# Shaping a nanobody against a LytTR-type protein

The target is an HTH LytTR-type domain-containing protein from Butyrivibrio: MDSRIFSKQHGGGVALLRQSEIVYLQVDDKYINIYTDTNKYYVRSSLNECMRKLEKNFVRISRNVVVNFDNAVCVQDGEVIVNNGDKLSVSRRRWKEVKMAYMVYLNEK

The binder is a nanobody that starts as: QLQLVESGGGLVQAGGSMRLSCAASRNSDFNLMGWHRQAPGKQRELVAKIMYGFPLYADSVKGRFTISRDNTKNTVYLQMNSLKVEDTAVYYCAAKFFGVVDRYWGQGTQVTVSS

Modelled complex:
């Protein structure tokens, strides 16, 4: 289950992240922040480029955020709660699609 | 400065129960509170955490442990039932704010389960 993705760590080194550790990705100007349970990484890339390397359990919930459904706790009220305690807004136009995708995801587990 | 203070640890016989508490020293808007443990010679591991009322448990404790949080007191509890010798560890309270990866940690409380 555990394809990997390259990211940067503090000090500019390249890190190999297991995709299962990723909670969500977020656009920050010209970088993508990659959040895990306890750490934050980054890569100089776009969400579209990152998505091409990510497994299908990664779902775009807004223009700026991709969430790993394996690490989602709840999808409700226009938001995704993730297992690192963060609460992520789903864009209004994507809400129906994201909610349906999560229901399908849960049904397949 | 903001501190997390654990209480409720001690010695208990296998099969018994124990309740841990962790209080924040001041009212804080934590998104997540939880418990980790570290047994001798092992790495610290997640036991349970609670986020906006949604609990998550390590597989080794599911069905035996219950986490709850009293937001009015900034206090998290861990009810531990059906205790096993392998639950022996120092238990650490953890909390974090929204959007911050670093956790505040308590000093730990020893739980010893005797056969």
């Amino acid at each position: 289950m555990d394809s990997r993705i390259f990211s940067k760590q503090h000090g500019g080194g390249v890190a190999l992240l297991r995709q299962s550790e990723i909670v969500y990705l977020q656009v920050d100007d010209k970088y993508i922040n990659i959040y895990t349970d306890t750490n934050k990484y980054y890569v100089r890339s776009s969400l579209n480029e990152c998505m091409r390397k990510l497994e299908k359990n990664f779902v775009r919930i807004s223009r700026n955020v991709v969430v790993n459904f394996d690490n989602a706790v709840c999808v409700q009220d226009g938001e995704v709660i993730v297992n690192n305690g963060d609460k992520l807004s789903v864009s209004r136009r994507r809400w129906k699609e994201v909610k349906m995708a999560y229901m399908v995801y849960l049904n397949e587990k | 400065q903001l501190q997390l203070v654990e209480s409720g640890g001690g010695l208990v016989q296998a099969g018994g129960s124990m309740r841990l508490s962790c209080a924040a020293s001041r009212n804080s808007d934590f998104n997540l509170m939880g418990w980790h443990r570290q047994a001798p010679g092992k790495q610290r591991e997640l036991v349970a955490k609670i986020m906006y009322g949604f609990p998550l448990y390590a597989d080794s404790v599911k069905g035996r442990f219950t986490i709850s949080r009293d937001n009015t007191k900034n206090t998290v509890y861990l009810q531990m039932n059906s205790l096993k010798v392998e639950d022996t560890a120092v238990y650490y309270c953890a909390a974090k704010f929204f959007g911050v990866v670093d956790r505040y940690w308590g000093q730990g409380t020893q739980v010893t389960v005797s056969s």

The target site includes a largely nonpolar strand patch (V73, C74, I81), a turn running into a strand (N83 to K87), and a stretch from Y35 to K40 whose loop carries D37. The nanobody's binding loops, CDR1, CDR2 and CDR3, all meet near the turn. CDR2 also covers the patch, and CDR3 reaches along the D37 loop. Numbering is sequential along each chain and follows no antibody scheme.

Every structure and outcome here is predicted from computer models of the complex, with nothing measured. Each mutant is made from the working design, the best so far, and replaces it only by improving on it.

## CDR2 and the salt bridges to D37

What does M51I do in CDR2? Predicted binding stays about the same. Isoleucine rests against the target's N83 and G85 just as methionine does, so either nonpolar shape seems to fit.

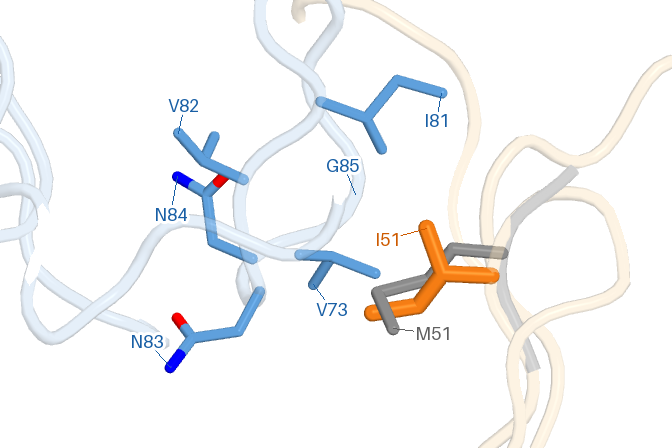
M51I near target N83 and G85, with the old side chain gray, the new one orange and target residues blue. These views use one predicted model apiece and draw its polar contacts as dashes; the discussion ignores those that don't recur across predictions.

How does K49N+R103S fare? The modelled interaction gets much weaker. The binder's K49 and R103 both form salt bridges with target D37, and hydrogen-bond to the backbones of N83 and D37, respectively. With shorter, neutral replacements the binder cannot be placed reliably, which suggests that D37 needs a positive partner.

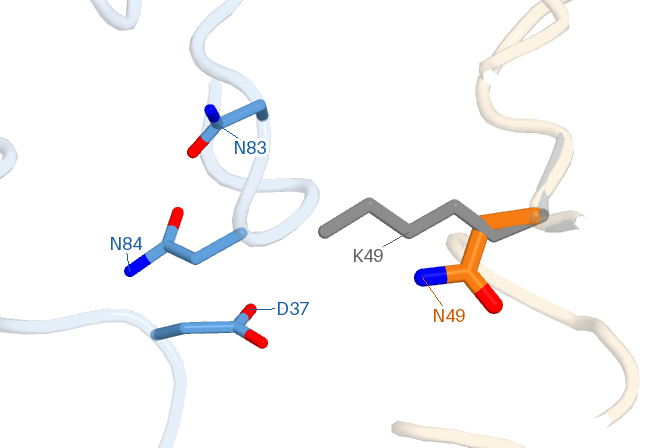
K49N, laid onto the earlier design's pose, with target D37, N83 and N84.

What about Y52S+F54Y? Predicted binding is essentially level. Serine gives up most of Y52's contact with target I81 and K87, and binder F98 also loses K87. Meanwhile, Y54 keeps a ring on the nonpolar patch and adds a hydrogen bond to target Q76. Gain and loss may cancel.

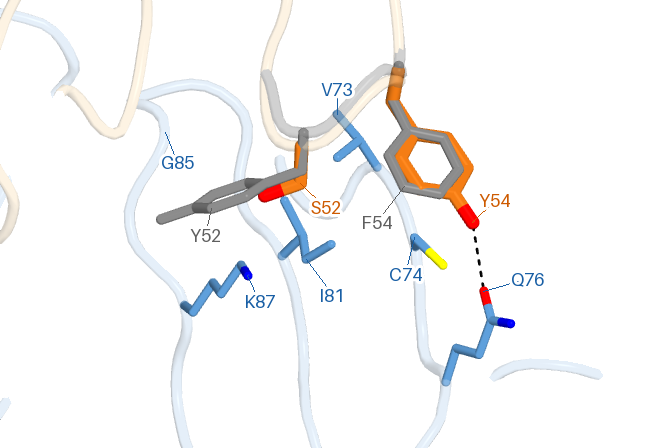
Y52S+F54Y with target V73, C74, Q76, I81 and K87.

## Around the N83 to K87 turn

What happens with F98D in CDR3? The modelled interaction gets stronger, and this mutant becomes the working design. Phenylalanine lies against target D86 and K87, whereas aspartate hydrogen-bonds to the K87 backbone. Its negative charge sits close to D86, normally a cost, but a small polar group apparently suits this spot well enough to compensate.

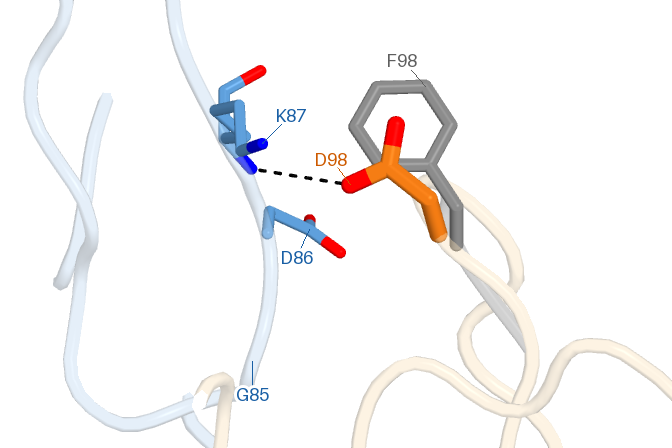
F98D beside target G85, D86 and K87.

Where does L56F+V101S lead? It is predicted to diminish binding. Binder L56 touches target N83, and V101 contacts Y35, T38, N39 and K40. The mutant has no dependable bound arrangement, so the cause could be extra bulk at 56, lost nonpolar surface at 101, or both.

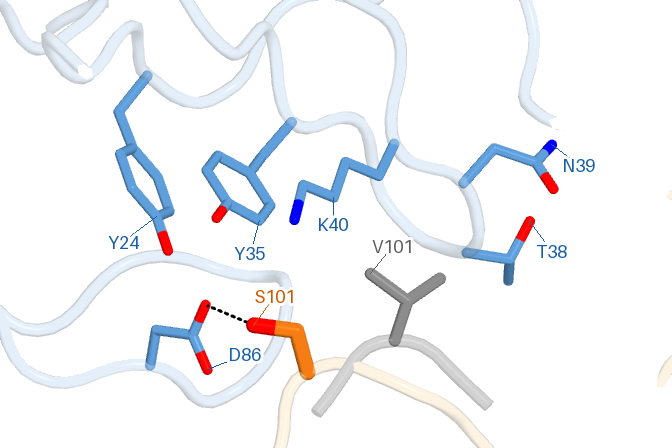
V101S near target Y35, T38, N39 and K40.

And L56Y by itself? The modelled interaction weakens, and leucine's contact with target N83 gives way to an uncertain placement. Together with the previous mutant, this suggests that an aromatic ring fits poorly here.

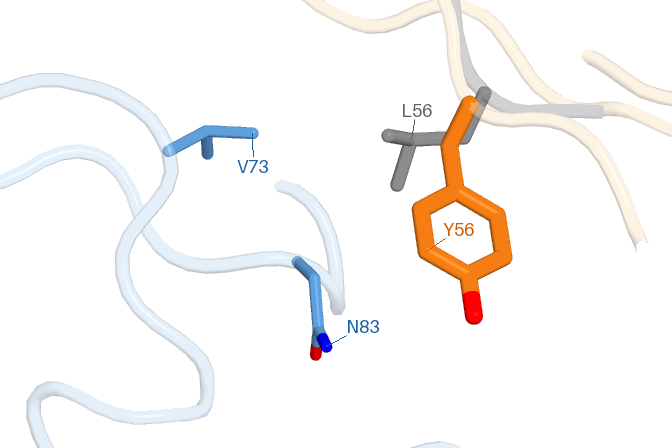
L56Y with target V73 and N83.

What comes of Y52D+R103Y? Predicted binding falls. D52 keeps tyrosine's contacts with target I81 and K87 and adds a salt bridge to K87, while binder N31 gains a hydrogen bond to the G85 backbone. Y103, however, offers target D37 only a hydrogen bond in place of arginine's salt bridge and backbone bond. Either mutation could be responsible.

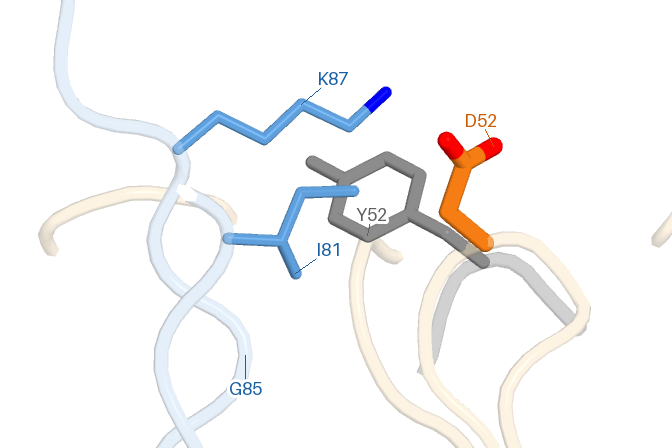
Y52D beside target I81, G85 and K87.

How does CDR2 take Y52I+F54G? The modelled interaction becomes far weaker. Binder Y52 covers target I81 and K87, and F54 covers C74 and I81. With both rings gone, no convincing complex emerges. Lost nonpolar coverage is a plausible cause, and glycine may also loosen the loop.

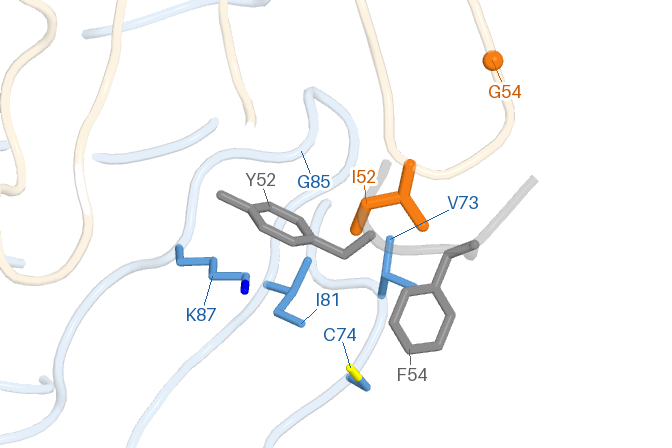
Y52I+F54G with target V73, C74, I81 and K87.

What follows from K96R+G99S? The pair is expected to diminish binding. Arginine repeats lysine's salt bridge to target D86 and bond to the N84 backbone, and serine keeps glycine's backbone bond to D86. Elsewhere, binder D98 loses its bond to K87 while N31 gains one to G85, so the contacts give no clear explanation.

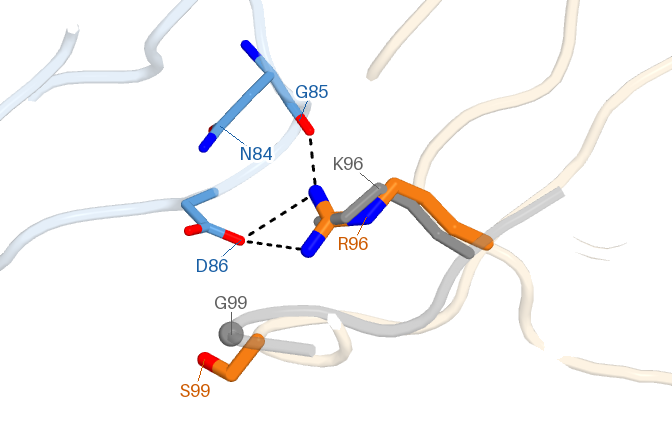
K96R+G99S beside target N84, G85 and D86.

## CDR1, G85 and the nonpolar patch

What is the effect of N31A+F54Y? It is predicted to boost binding, and both mutations join the working design. Alanine, like asparagine, only grazes target G85. Tyrosine keeps the ring's contacts with target C74 and I81 and also reaches V73. Fuller coverage of the patch may help, though neither mutation is tested alone.

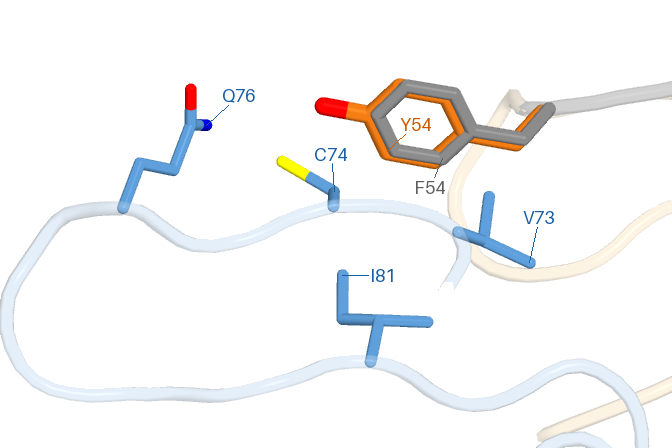
F54Y with target V73, C74, Q76 and I81.

How does M51N+D98L turn out? Modelled binding weakens sharply, leaving the binder's position unresolved. The pair puts a polar amide where M51 meets target N83 and G85, and a nonpolar group where D98 bonds to the K87 backbone. Either could be a chemical mismatch.

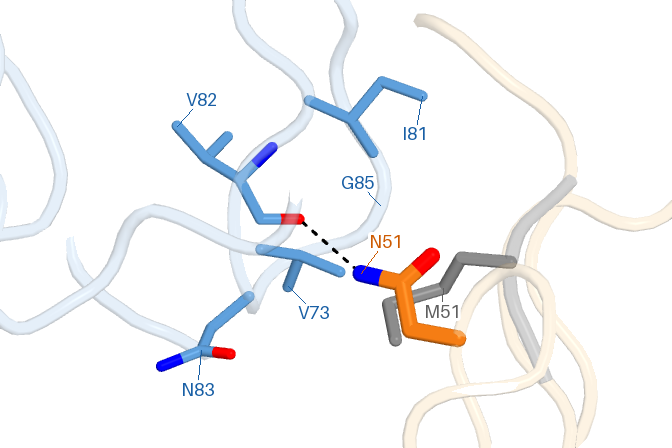
M51N near target V73, I81, N83 and G85.

What does Y54I+K96V bring? A large drop in predicted binding, with no trustworthy complex to inspect. It removes the ring over target V73, C74 and I81, along with the charged group that binds D86 and the N84 backbone. Short, branched side chains probably cannot do those jobs.

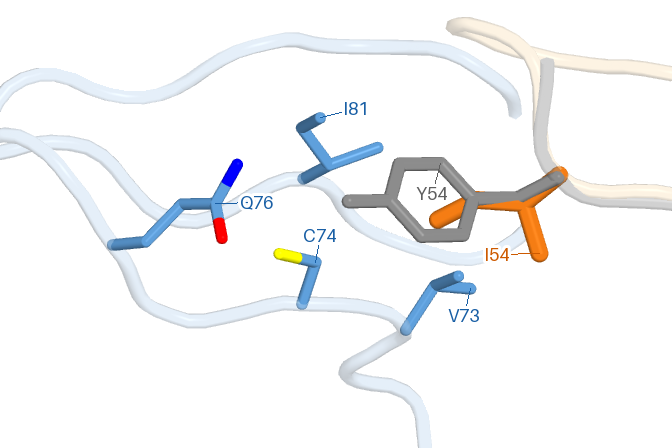
Y54I, laid onto the earlier design's pose, with target V73, C74, Q76 and I81.

What about A31S+M51I? The modelled interaction gets much stronger, and the working design takes both mutations. Serine hydrogen-bonds to the backbone of target G85, which alanine merely brushes. I51 keeps methionine's contacts with N83 and G85, while binder K96 settles against N84 and L32 leaves it. Since M51I alone makes little difference in the starting design, serine is the likelier contributor, although the two may cooperate.

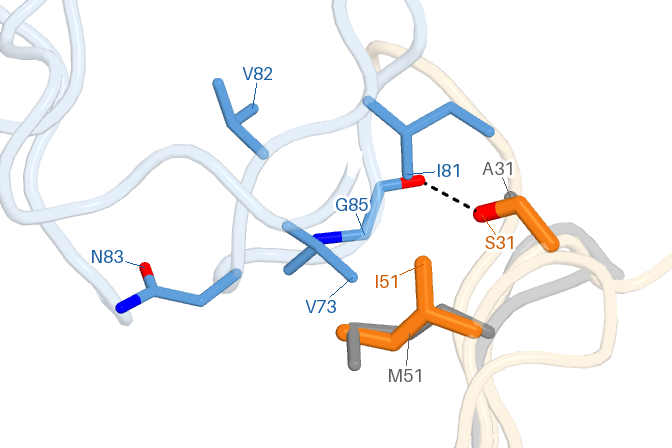
A31S+M51I with target I81, N83 and G85.

What does S31R do? It is predicted to diminish binding greatly. Arginine loses the hydrogen bond and scarcely reaches target G85, and binder Y54 loses contact with V73 and I81. A long side chain here seems to disturb the fit beyond CDR1.

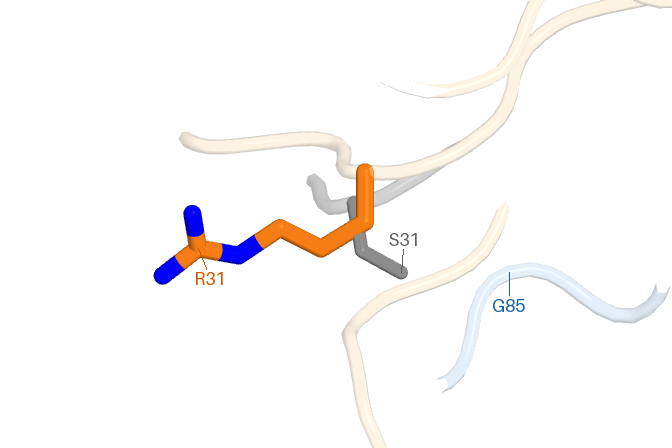
S31R beside target G85.

## The flanks at K87 and K40

How does L32T+D98W fare? The modelled interaction is far weaker. Threonine only skims target G85, where leucine sits snugly. Tryptophan keeps the K87 backbone bond and removes the like charge near D86, yet binder V101 loses target Y35 and K40. The bulky ring may displace CDR3, but its share of the loss is unknown.

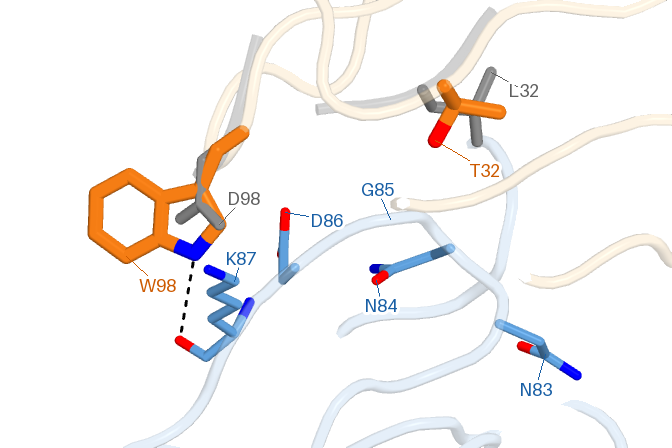
L32T+D98W with target N84, G85, D86 and K87.

What happens with V101D? Predicted binding declines. Aspartate makes a salt bridge with target K40 but gives up valine's packing against Y35, N39 and K40. Binder K96 also loses its bond to the N84 backbone, and Y54 loses I81. The new charge pair apparently cannot repay these losses.

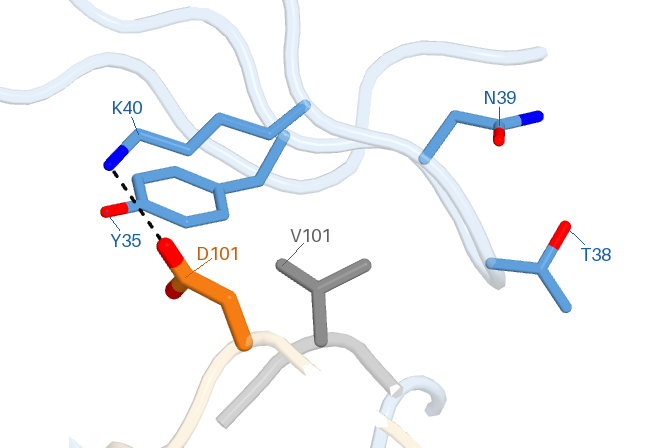
V101D near target Y35, T38, N39 and K40.

And D98W+V100K? Modelled binding drops steeply. W98 again preserves aspartate's bond to the target's K87 backbone, while lysine trades V100's faint touch on D86 for no lasting contact. Tryptophan's presence in two much poorer mutants makes it suspect, though its own contacts do not show why.

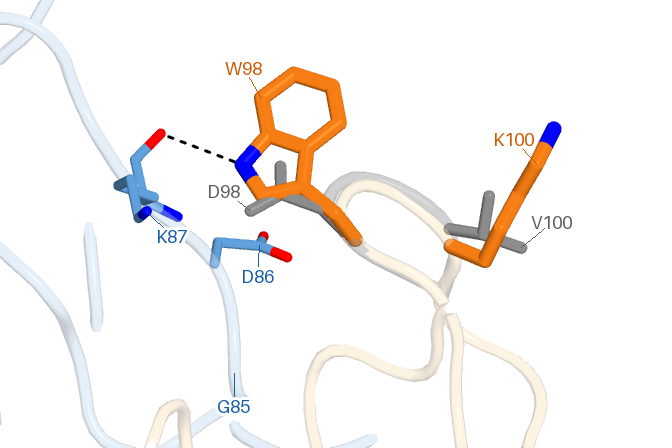
D98W+V100K with target G85, D86 and K87.

What does Y52D do alone? The modelled interaction gets weaker. Aspartate still touches target I81 but loses K87, forming no salt bridge this time, and binder Y54 slips off I81. The ring at 52 may help support its neighbour.

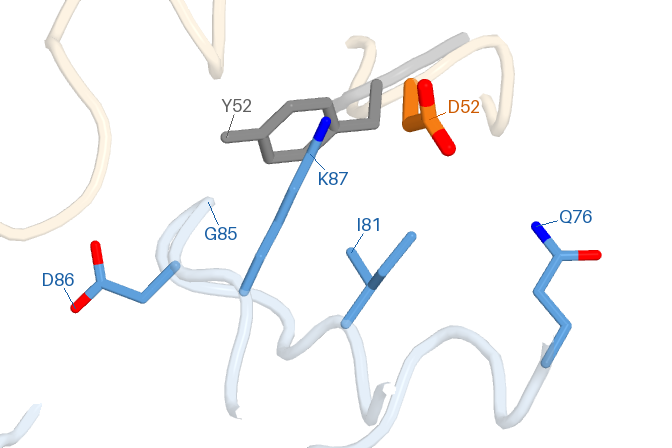
Y52D near target Q76, I81 and K87.

## What the target asks of a binder

The best design overall carries N31S+M51I+F54Y+F98D. Its interface is confidently modelled, and it is predicted to bind far more strongly than the start.

Its sequence is: QLQLVESGGGLVQAGGSMRLSCAASRNSDFSLMGWHRQAPGKQRELVAKIIYGYPLYADSVKGRFTISRDNTKNTVYLQMNSLKVEDTAVYYCAAKFDGVVDRYWGQGTQVTVSS

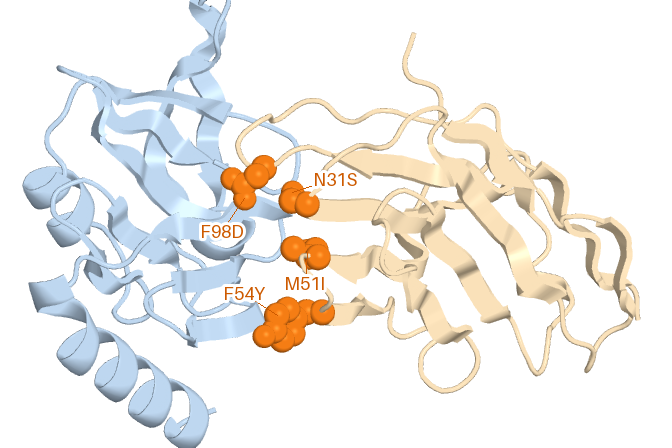
The final complex, with the target pale blue, the binder pale orange and side chains that differ from the start as orange spheres.

Along the target's G85 to K87 backbone, the predictions favor small hydrogen-bonding side chains: serine at binder position 31 and aspartate at 98. They also favor keeping K49 and R103 against target D37, and K96 against D86, although these are only ever changed in double mutants.

For packing, the models prefer tyrosines at binder positions 52 and 54 over target K87 and the nonpolar patch, isoleucine or methionine at 51, leucine at 32 and 56, and valine at 101.

The predictions argue against arginine at 31, a ring at 56, aspartate at 52 or 101, removing both CDR2 rings and, less certainly, bulky nonpolar groups at 98. A possible new salt bridge is a poor reason to give up packing that already fits.